Student: The target is an AraC-type arabinose-binding/dimerisation domain-containing protein from Actinomycetes.

Target sequence: MADTGPDGGDRTDVPRVLGNSADITAGAPATSGTLWKLDLPDRGLDSNIIALPPHGTIGAHHGADVDVLVHVLTGNGTVTTEQSTVDLHPGALLWMPRRSRREFQAGPEGLRYLTVHQHREIGGLMPTVRQAVS

Starting minibinder: QNKKELVLDLRPNYDGPGTSEDVLKLVKKSKKKMKKLLKKYPGISKKSQKLDKKALKLFEEKAKDKSKSKYEIFDEVEEEMEKEKKKARQ

Predicted starting complex, target first:
């Protein structure tokens, strides 16, 4: 039975399947990119499926002001942290605290992983107005 | 006097590997939002406006290097803007 909400589209306030990670990660991406993104209105979480091509990298950087949980779906690679370089294999669960320094390196088969973190309305260059103290 | 300030958060949202083109898209959105805020709130500090516009210009300039990721660009701009803030206080 089709949902007949005000706009005639799918409702976003009920549980629903958003996709299948095996289908989304099928194939070999030529460049780094986002294969899938949780992009629903009024969401409390952000989530992405990220692809790095064979030998692709995300250079060393500090993360955003949110904690990130990473789940490796396919491929292999490494993450280099402030303390060590750690191998990433399918099934790995990686905890990335807010503002932590990390660098990703995909192996010969590339790397595809799911990220989940708190959704933030503020940050990412969106300007706001606040009261200054005189 | 209680003046309003225009504030940019120079910390990225984590949403993937991010490219320099993603930065350019964010800068365009930021400029559009900034224009709306300046119309809505008269009396926003000119100093804060200059700082934020300088930051957006730095993002645009660094994003011309297509080999840099969004996250690298955010790190670099945050560092440069912190130096600018320290110089202004001295």
């Amino acid at each position: 039975m089709a949902d007949t909400g005000p706009d005639g589209g799918d409702r976003t306030d009920v549980p629903r399947v958003l996709g299948n990670s095996a289908d989304i990660t099928a194939g070999a991406p030529a460049t780094s990119g986002t294969l899938w993104k949780l992009d629903l209105p009024d969401r409390g979480l952000d989530s992405n499926i990220i692809a790095l091509p064979p030998h692709g990298t995300i250079g060393a950087h500090h993360g955003a002001d949110v904690d990130v949980l990473v789940h490796v779906l396919t491929g292999n690679g490494t993450v280099t942290t402030e303390q060590s370089t750690v191998d990433l294999h399918p099934g790995a669960l990686l905890w990335m605290p807010r503002r932590s320094r990390r660098e990703f390196q995909a192996g010969p088969e590339g790397l595809r992983y799911l990220t989940v973190h708190q959704h933030r309305e503020i940050g990412g260059l969106m300007p706001t107005v606040r009261q200054a103290v005189s | 006097q209680n003046k309003k300030e225009l504030v940019l958060d120079l910390r990225p949202n984590y949403d993937g590997p991010g490219t320099s083109e993603d930065v350019l898209k964010l800068v365009k959105k930021s400029k559009k939002k900034m224009k709306k805020l300046l119309k809505k709130y008269p009396g926003i500090s000119k100093k804060s406006q200059k700082l934020d516009k300088k930051a957006l210009k730095l993002f645009e300039e660094k994003a011309k290097d297509k080999s840099k990721s969004k996250y690298e660009i955010f790190d670099e701009v945050e560092e440069e803007m912190e130096k600018e803030k320290k110089k202004a206080r001295q």

All structures and binding effects here are computed by a model rather than measured.

How does a variant with Y14F, K29R, L37Y and E72A fare?

Tutor: The set is predicted to be harmless, scoring about level with the starting design, which stays the current lead. Binder Tyr14 lies against the target's Val68, Met96 and Thr115, while Phe14 only grazes target Ala64. Binder Arg29 gains a hydrogen bond to the backbone of target Gly124, so gains and losses may cancel.

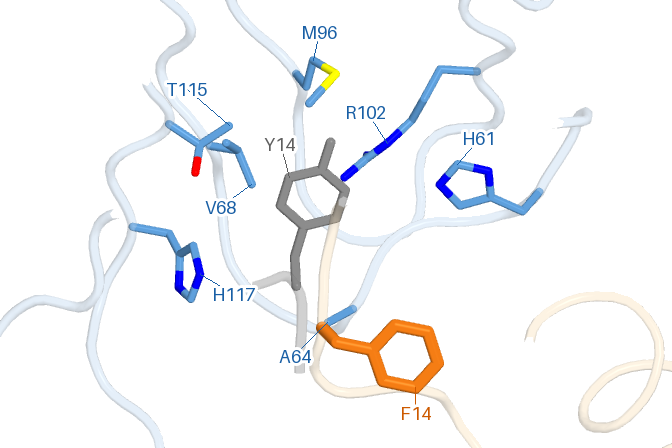
Close-up of Y14F near target Val68, Met96, Thr115 and His117, with the old side chain gray, the new one orange and target residues blue. These views use one predicted model apiece and draw its polar contacts as dashes; the text follows the consensus of the predictions, so the two can differ.

Student: What about E5K, R11E, L37F and E78S?

Tutor: That variant scores far below the current lead. No reliable bound arrangement emerges, so only the old contacts offer clues. Binder Glu5 forms a salt bridge with target Arg130, which lysine would probably repel, and binder Arg11 rests against target Arg99. No single mutation can be blamed.

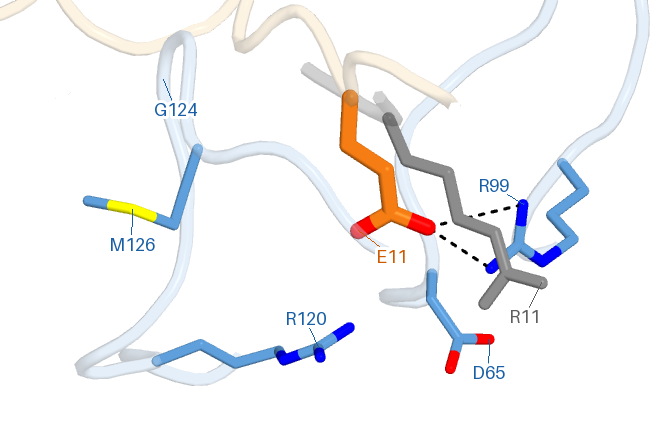
Close-up of R11E with target Asp65, Arg99 and Arg120.

Student: And I44F by itself?

Tutor: It is predicted to be harmless, though no improvement. Isoleucine and phenylalanine in this binder loop both touch target Val129, suggesting that either hydrophobic side chain can cover it.

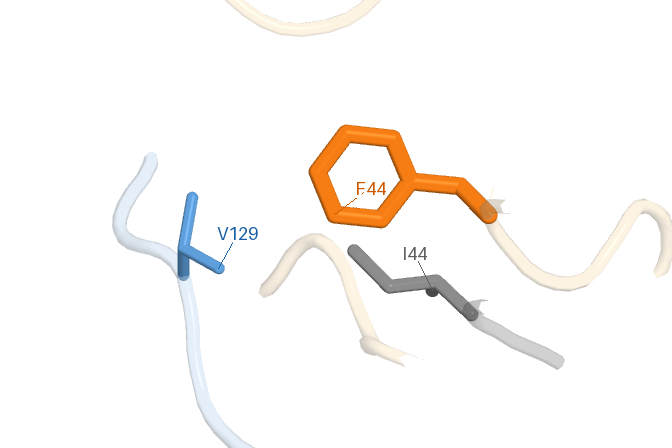
Close-up of I44F beside target Val129.

Student: What happens with Q1M, L26D, L56F and E78Q?

Tutor: Together they are predicted to be harmful. Binder positions 1 and 78 make no lasting target contact before or after, while 26 and 56 brush target Leu125. Aspartate puts a charge near that hydrophobic residue, and binder Leu8 loses its contact with it. Disturbed packing there is one plausible cause.

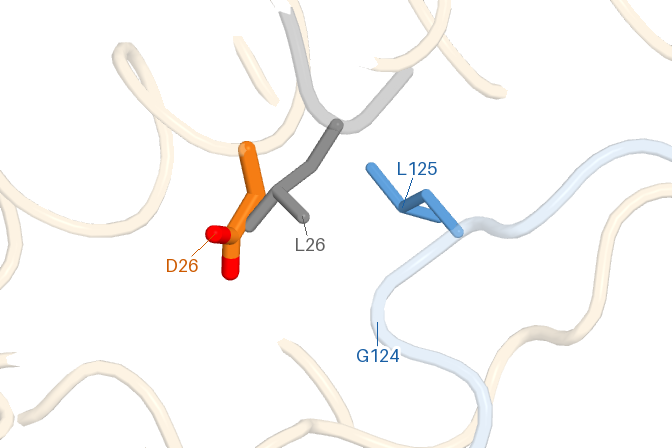
Close-up of L26D with target Gly124 and Leu125.

Student: How does D9N compare?

Tutor: It scores above the starting design and becomes the current lead. Binder Asn9 keeps the backbone hydrogen bond to target Leu125, while contact with target Gly123 passes from position 9 to binder Asn13. A neutral amide may sit more comfortably than a carboxylate beside this uncharged loop, although the contacts don't clearly explain the gain.

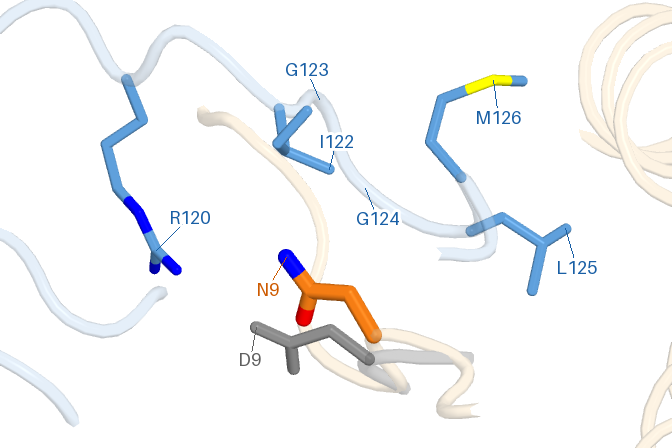
Close-up of D9N beside the target stretch from Arg120 to Met126.

Student: With Asn9 in place, what does D15E do?

Tutor: It is predicted to be harmless, leaving the current lead unchanged. Binder Asp15 makes a backbone hydrogen bond with target Thr34. The longer glutamate instead reaches the target's His61 and Met96 and forms a salt bridge with its Arg102. Neighbouring binder residues lose contacts, including Tyr14's hydrogen bond to target His117, which may offset the new ones.

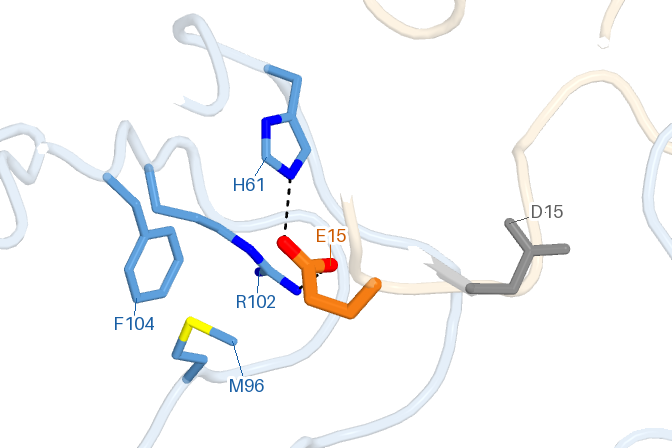
Close-up of D15E with target His61, Met96 and Arg102, the old binder laid onto the new pose.

Student: What about Y71Q?

Tutor: The variant scores about level with the current lead and is not kept. Tyr71, in the binder's third helix, contacts target Ile58 and His61, whereas glutamine retains just His61. An aromatic ring seems dispensable here.

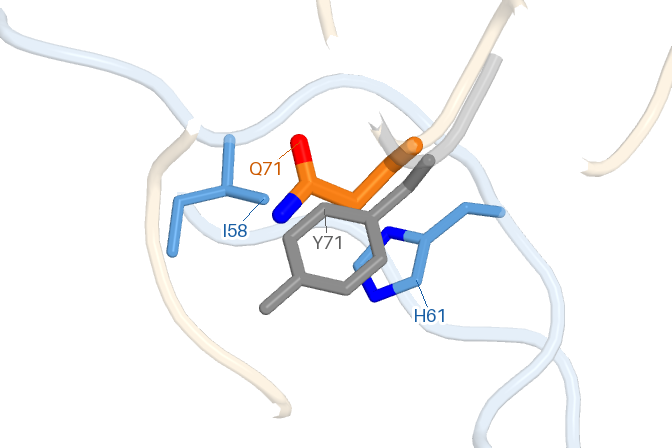
Close-up of Y71Q with target Ile58 and His61.

Student: Suppose K4M, V27T, I44Q and L56A come together.

Tutor: That combination scores below the current lead. Binder Met4 still lies along the target strand but lacks lysine's hydrogen bond to target Gln131. Binder Gln44 no longer holds target Val129, and binder Ala56 falls short of target Leu125. Thinner hydrophobic cover could explain the drop, though the effects cannot be separated.

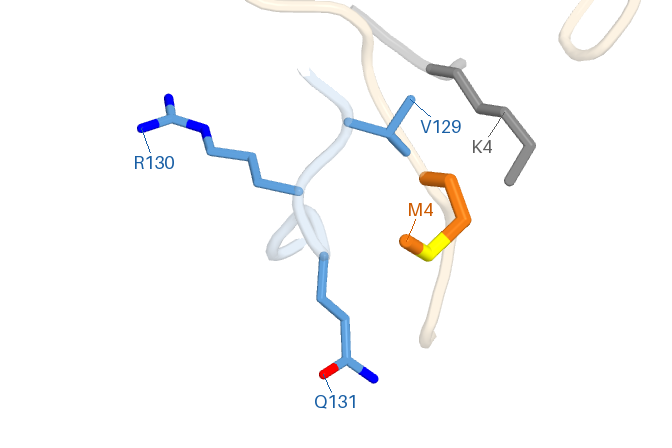
Close-up of K4M with target Val129, Arg130 and Gln131, the old binder laid onto the new pose.

Student: And D15K, G16M, Y41F and D75I?

Tutor: These are predicted to be very harmful, and the model cannot place the binder with confidence. Isoleucine cannot make the side-chain hydrogen bonds that binder Asp75 offers target His62. Lysine also reverses the charge at binder position 15, which can approach target Arg102. Either might contribute.

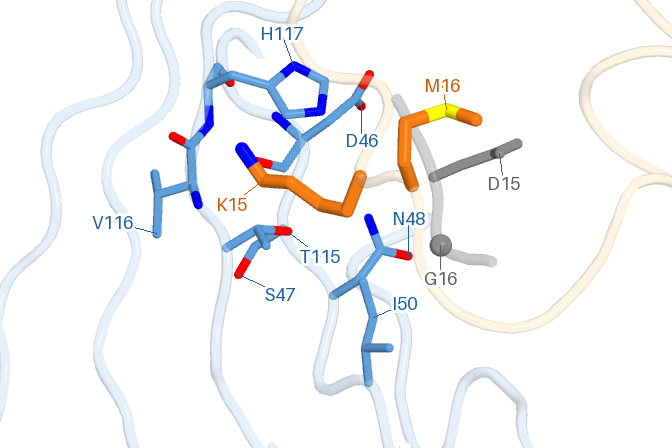
Close-up of D15K and G16M near target Asp46, Asn48, Ile50 and His117, the variant laid onto the earlier design's pose.

Student: What comes of Y14D, G16E, Y71I and F74Y?

Tutor: This variant scores far above the current lead and replaces it. Binder Gly16 has no side chain and hardly meets the target. Glu16 hydrogen-bonds to target Thr34, lies against its Asn48 and forms a salt bridge with its Lys37. Binder Asp14 gives up tyrosine's contacts with target Tyr113 and Thr115, while binder Asp15 now meets target Val68 and Arg102. Binder Ile71 keeps contact with target His61, and binder Tyr74 only skims target Leu125. The new charge pairs are a likely explanation, but the mutations share the credit.

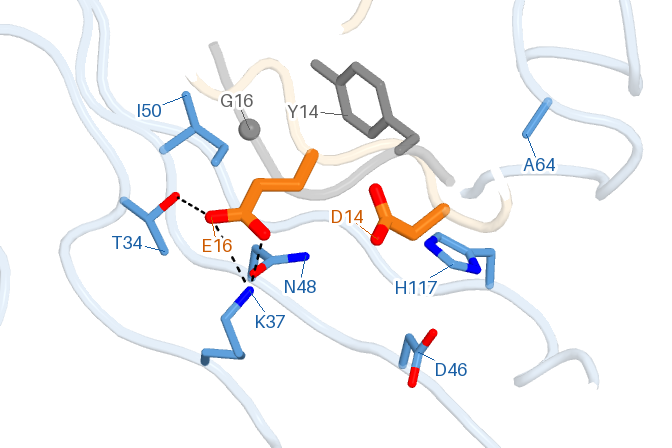
Close-up of Y14D and G16E with target Thr34, Lys37, Asp46, Asn48 and His117.

Student: On that background, how does R11I fare?

Tutor: It is predicted to be very harmful. Binder Arg11 rests against target Arg99 despite their like charges, as arginines can when they stack. Isoleucine makes no lasting contact, and binder Leu26 and Leu56 also come away from target Leu125. Arginine may help seat the wider interface, so the apparent repulsion is a poor guide.

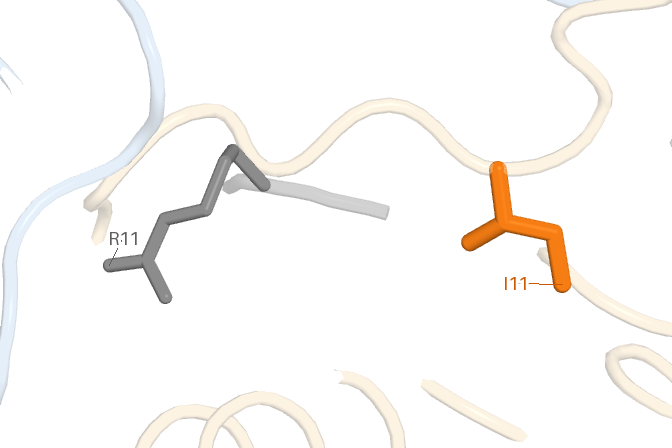
Close-up of R11I, the old binder laid onto the new pose, with no target residue near enough to be drawn.

Student: What about E16L alone?

Tutor: It scores far below the current lead. Leucine merely grazes the target's Thr34, Lys37 and Asn48, losing glutamate's hydrogen bond and salt bridge. Because nothing else is mutated, this is direct evidence that the predicted binding depends on binder Glu16, probably through those polar contacts.

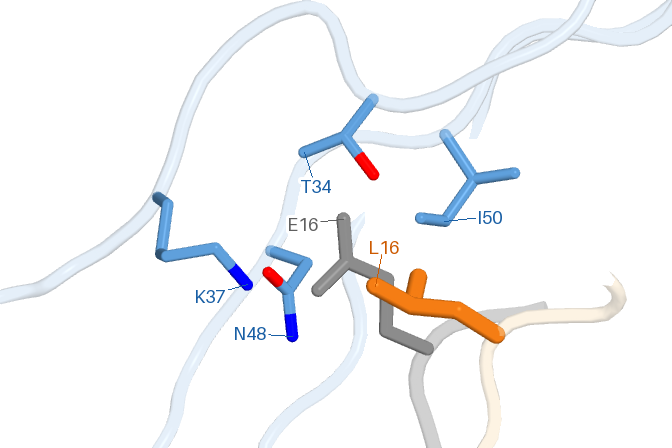
Close-up of E16L with target Thr34, Lys37, Asn48 and Ile50.

Student: How do N13E, D14Y, D15R and L56I work out?

Tutor: The set is predicted to be very harmful, yielding no trustworthy complex. Arginine at binder position 15 would turn the salt bridge with target Arg102 into a meeting of positive charges. That fits the variant containing D15K, although both carry other mutations.

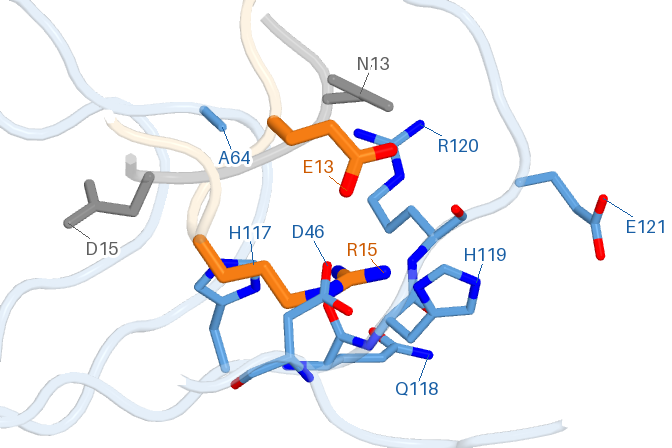
Close-up of N13E and D15R near target Asp46, His117 and Arg120, the variant laid onto the earlier design's pose.

Student: And L6V, D14P, E16D and E72D?

Tutor: This one falls far below the current lead, with its placement uncertain. Both aspartates keep the charge but shorten the reach, which could cost binder position 16 its link to target Lys37 and position 72 its hydrogen bond to the backbone of target Gly59. Proline may also constrain the binder's loop.

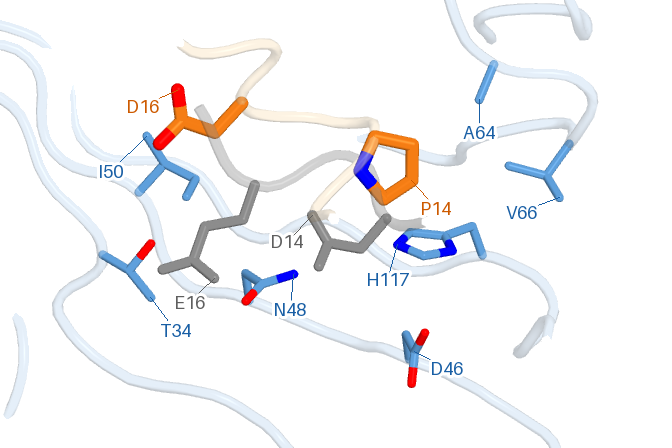
Close-up of E16D and D14P with target Thr34, Asp46, Asn48 and His117.

Student: What is the outcome for E16Y, D52F, I71F and D75N?

Tutor: They are predicted to be very harmful together. Binder Tyr16 trades glutamate's polar contacts for packing against target Ile50, and binder Asn75 lets go of target His61 and His62. Binder Phe52 gains contact with target Pro127 and binder Phe71 still touches His61, but the aromatic surface apparently cannot compensate.

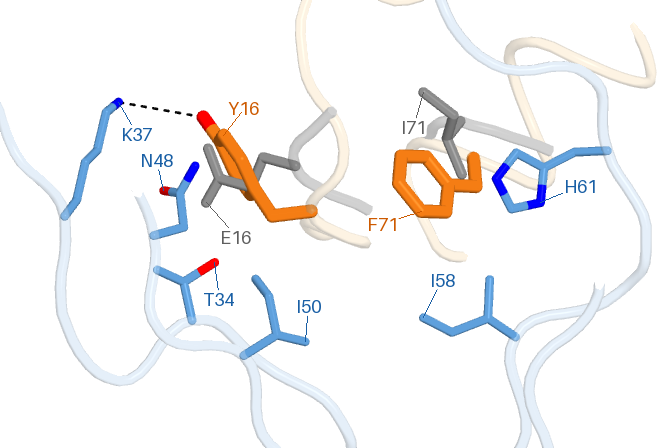
Close-up of E16Y and I71F with target Thr34, Lys37, Ile50 and His61.

Student: How about R11Y, N13G, E16Q and I71T?

Tutor: The variant scores far below the current lead. Binder Gln16 resembles glutamate in size and hydrogen-bonds to target Asn48, but cannot form the salt bridge with target Lys37. Binder Tyr11 keeps contact with target Arg99 and adds target Asp65. Since both mutated positions are sensitive on their own, either could be responsible.

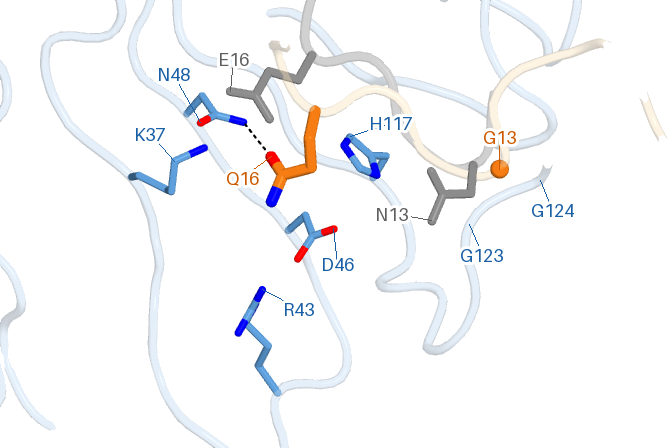
Close-up of E16Q and N13G with target Lys37, Asp46, Asn48 and Gly123.

Student: What do E5A, E16K, Y41F and E78V do?

Tutor: Their combined effect is predicted to be very harmful. Binder Lys16 puts a positive charge beside target Lys37. Binder Ala5 preserves the backbone pairing with target Arg130 but loses the salt bridge, and binder Val78 loses the one Glu78 makes with target Arg99. Binder Phe41 still covers target Val129, so the charge changes look the likelier cause.

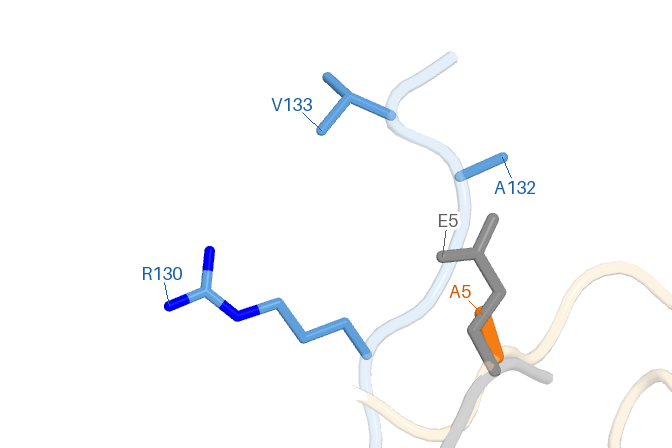
Close-up of E5A with target Arg130, Ala132 and Val133.

Student: And P12G, N13I, Y41L and E78V?

Tutor: That variant also scores far below the current lead. Binder Gly12 exchanges proline's packing against target Ala64 for a backbone hydrogen bond with target Gly124, while binder Asp15 loses target Val68 and His117. Binder Leu41 keeps contact with target Val129, but the salt bridge from binder position 78 disappears again. A looser loop and the missing charge may both matter.

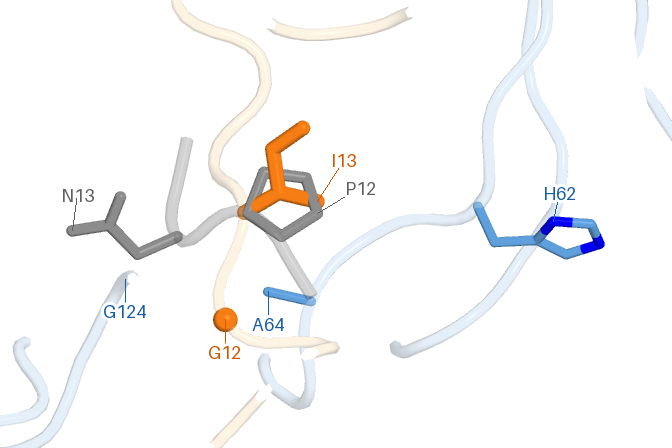
Close-up of N13I and P12G with target His62, Ala64 and Gly124, the old binder laid onto the new pose.

Student: Which design comes out best overall?

Tutor: The one carrying D9N, Y14D, G16E, Y71I and F74Y. It scores far above the starting design, and its interface is predicted with confidence.

Final sequence: QNKKELVLNLRPNDDEPGTSEDVLKLVKKSKKKMKKLLKKYPGISKKSQKLDKKALKLFEEKAKDKSKSKIEIYDEVEEEMEKEKKKARQ

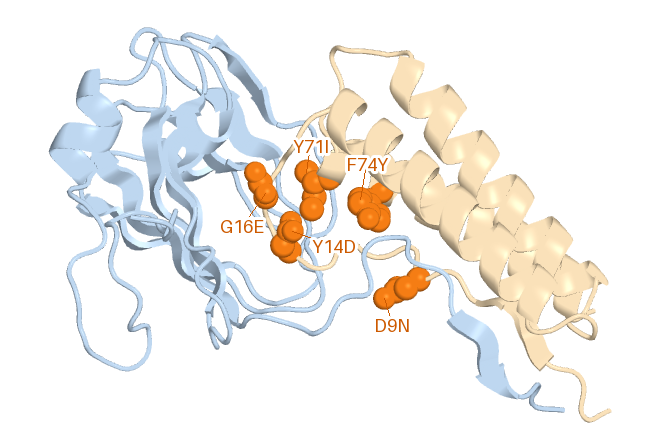
The whole final complex, with the target pale blue, the binder pale orange and side chains that differ from the start shown as orange spheres.

Student: So what does this target want from a binder?

Tutor: The predictions favor acidic side chains facing its positive charges. The clearest case is binder Glu16, meeting target Lys37 and Thr34. Binder Asp15 pairs with target Arg102, Glu5 with Arg130 and Glu78 with Arg99, while binder Asp75 hydrogen-bonds to target His62, though the evidence for needing these comes from combined mutations. Binder Arg11 is favored despite facing another arginine, and asparagine is preferred to aspartate at binder position 9.

The predicted interface also rests on binder Lys3, Glu5 and Val7 pairing through their backbone with the target stretch from Thr128 to Ala132. Hydrophobic binder residues Leu8, Leu26, Leu37, Tyr41, Ile44, Leu56 and Phe59 cover the target's Leu125, Pro127 and Val129. There is some latitude, since binder position 44 accepts phenylalanine and position 71 accepts glutamine in the backgrounds tried.

The predictions argue against replacing binder Glu16 or Arg11 and, more tentatively, against positive charge at position 15, loss of the acid at 75, or small or polar side chains in that hydrophobic cover.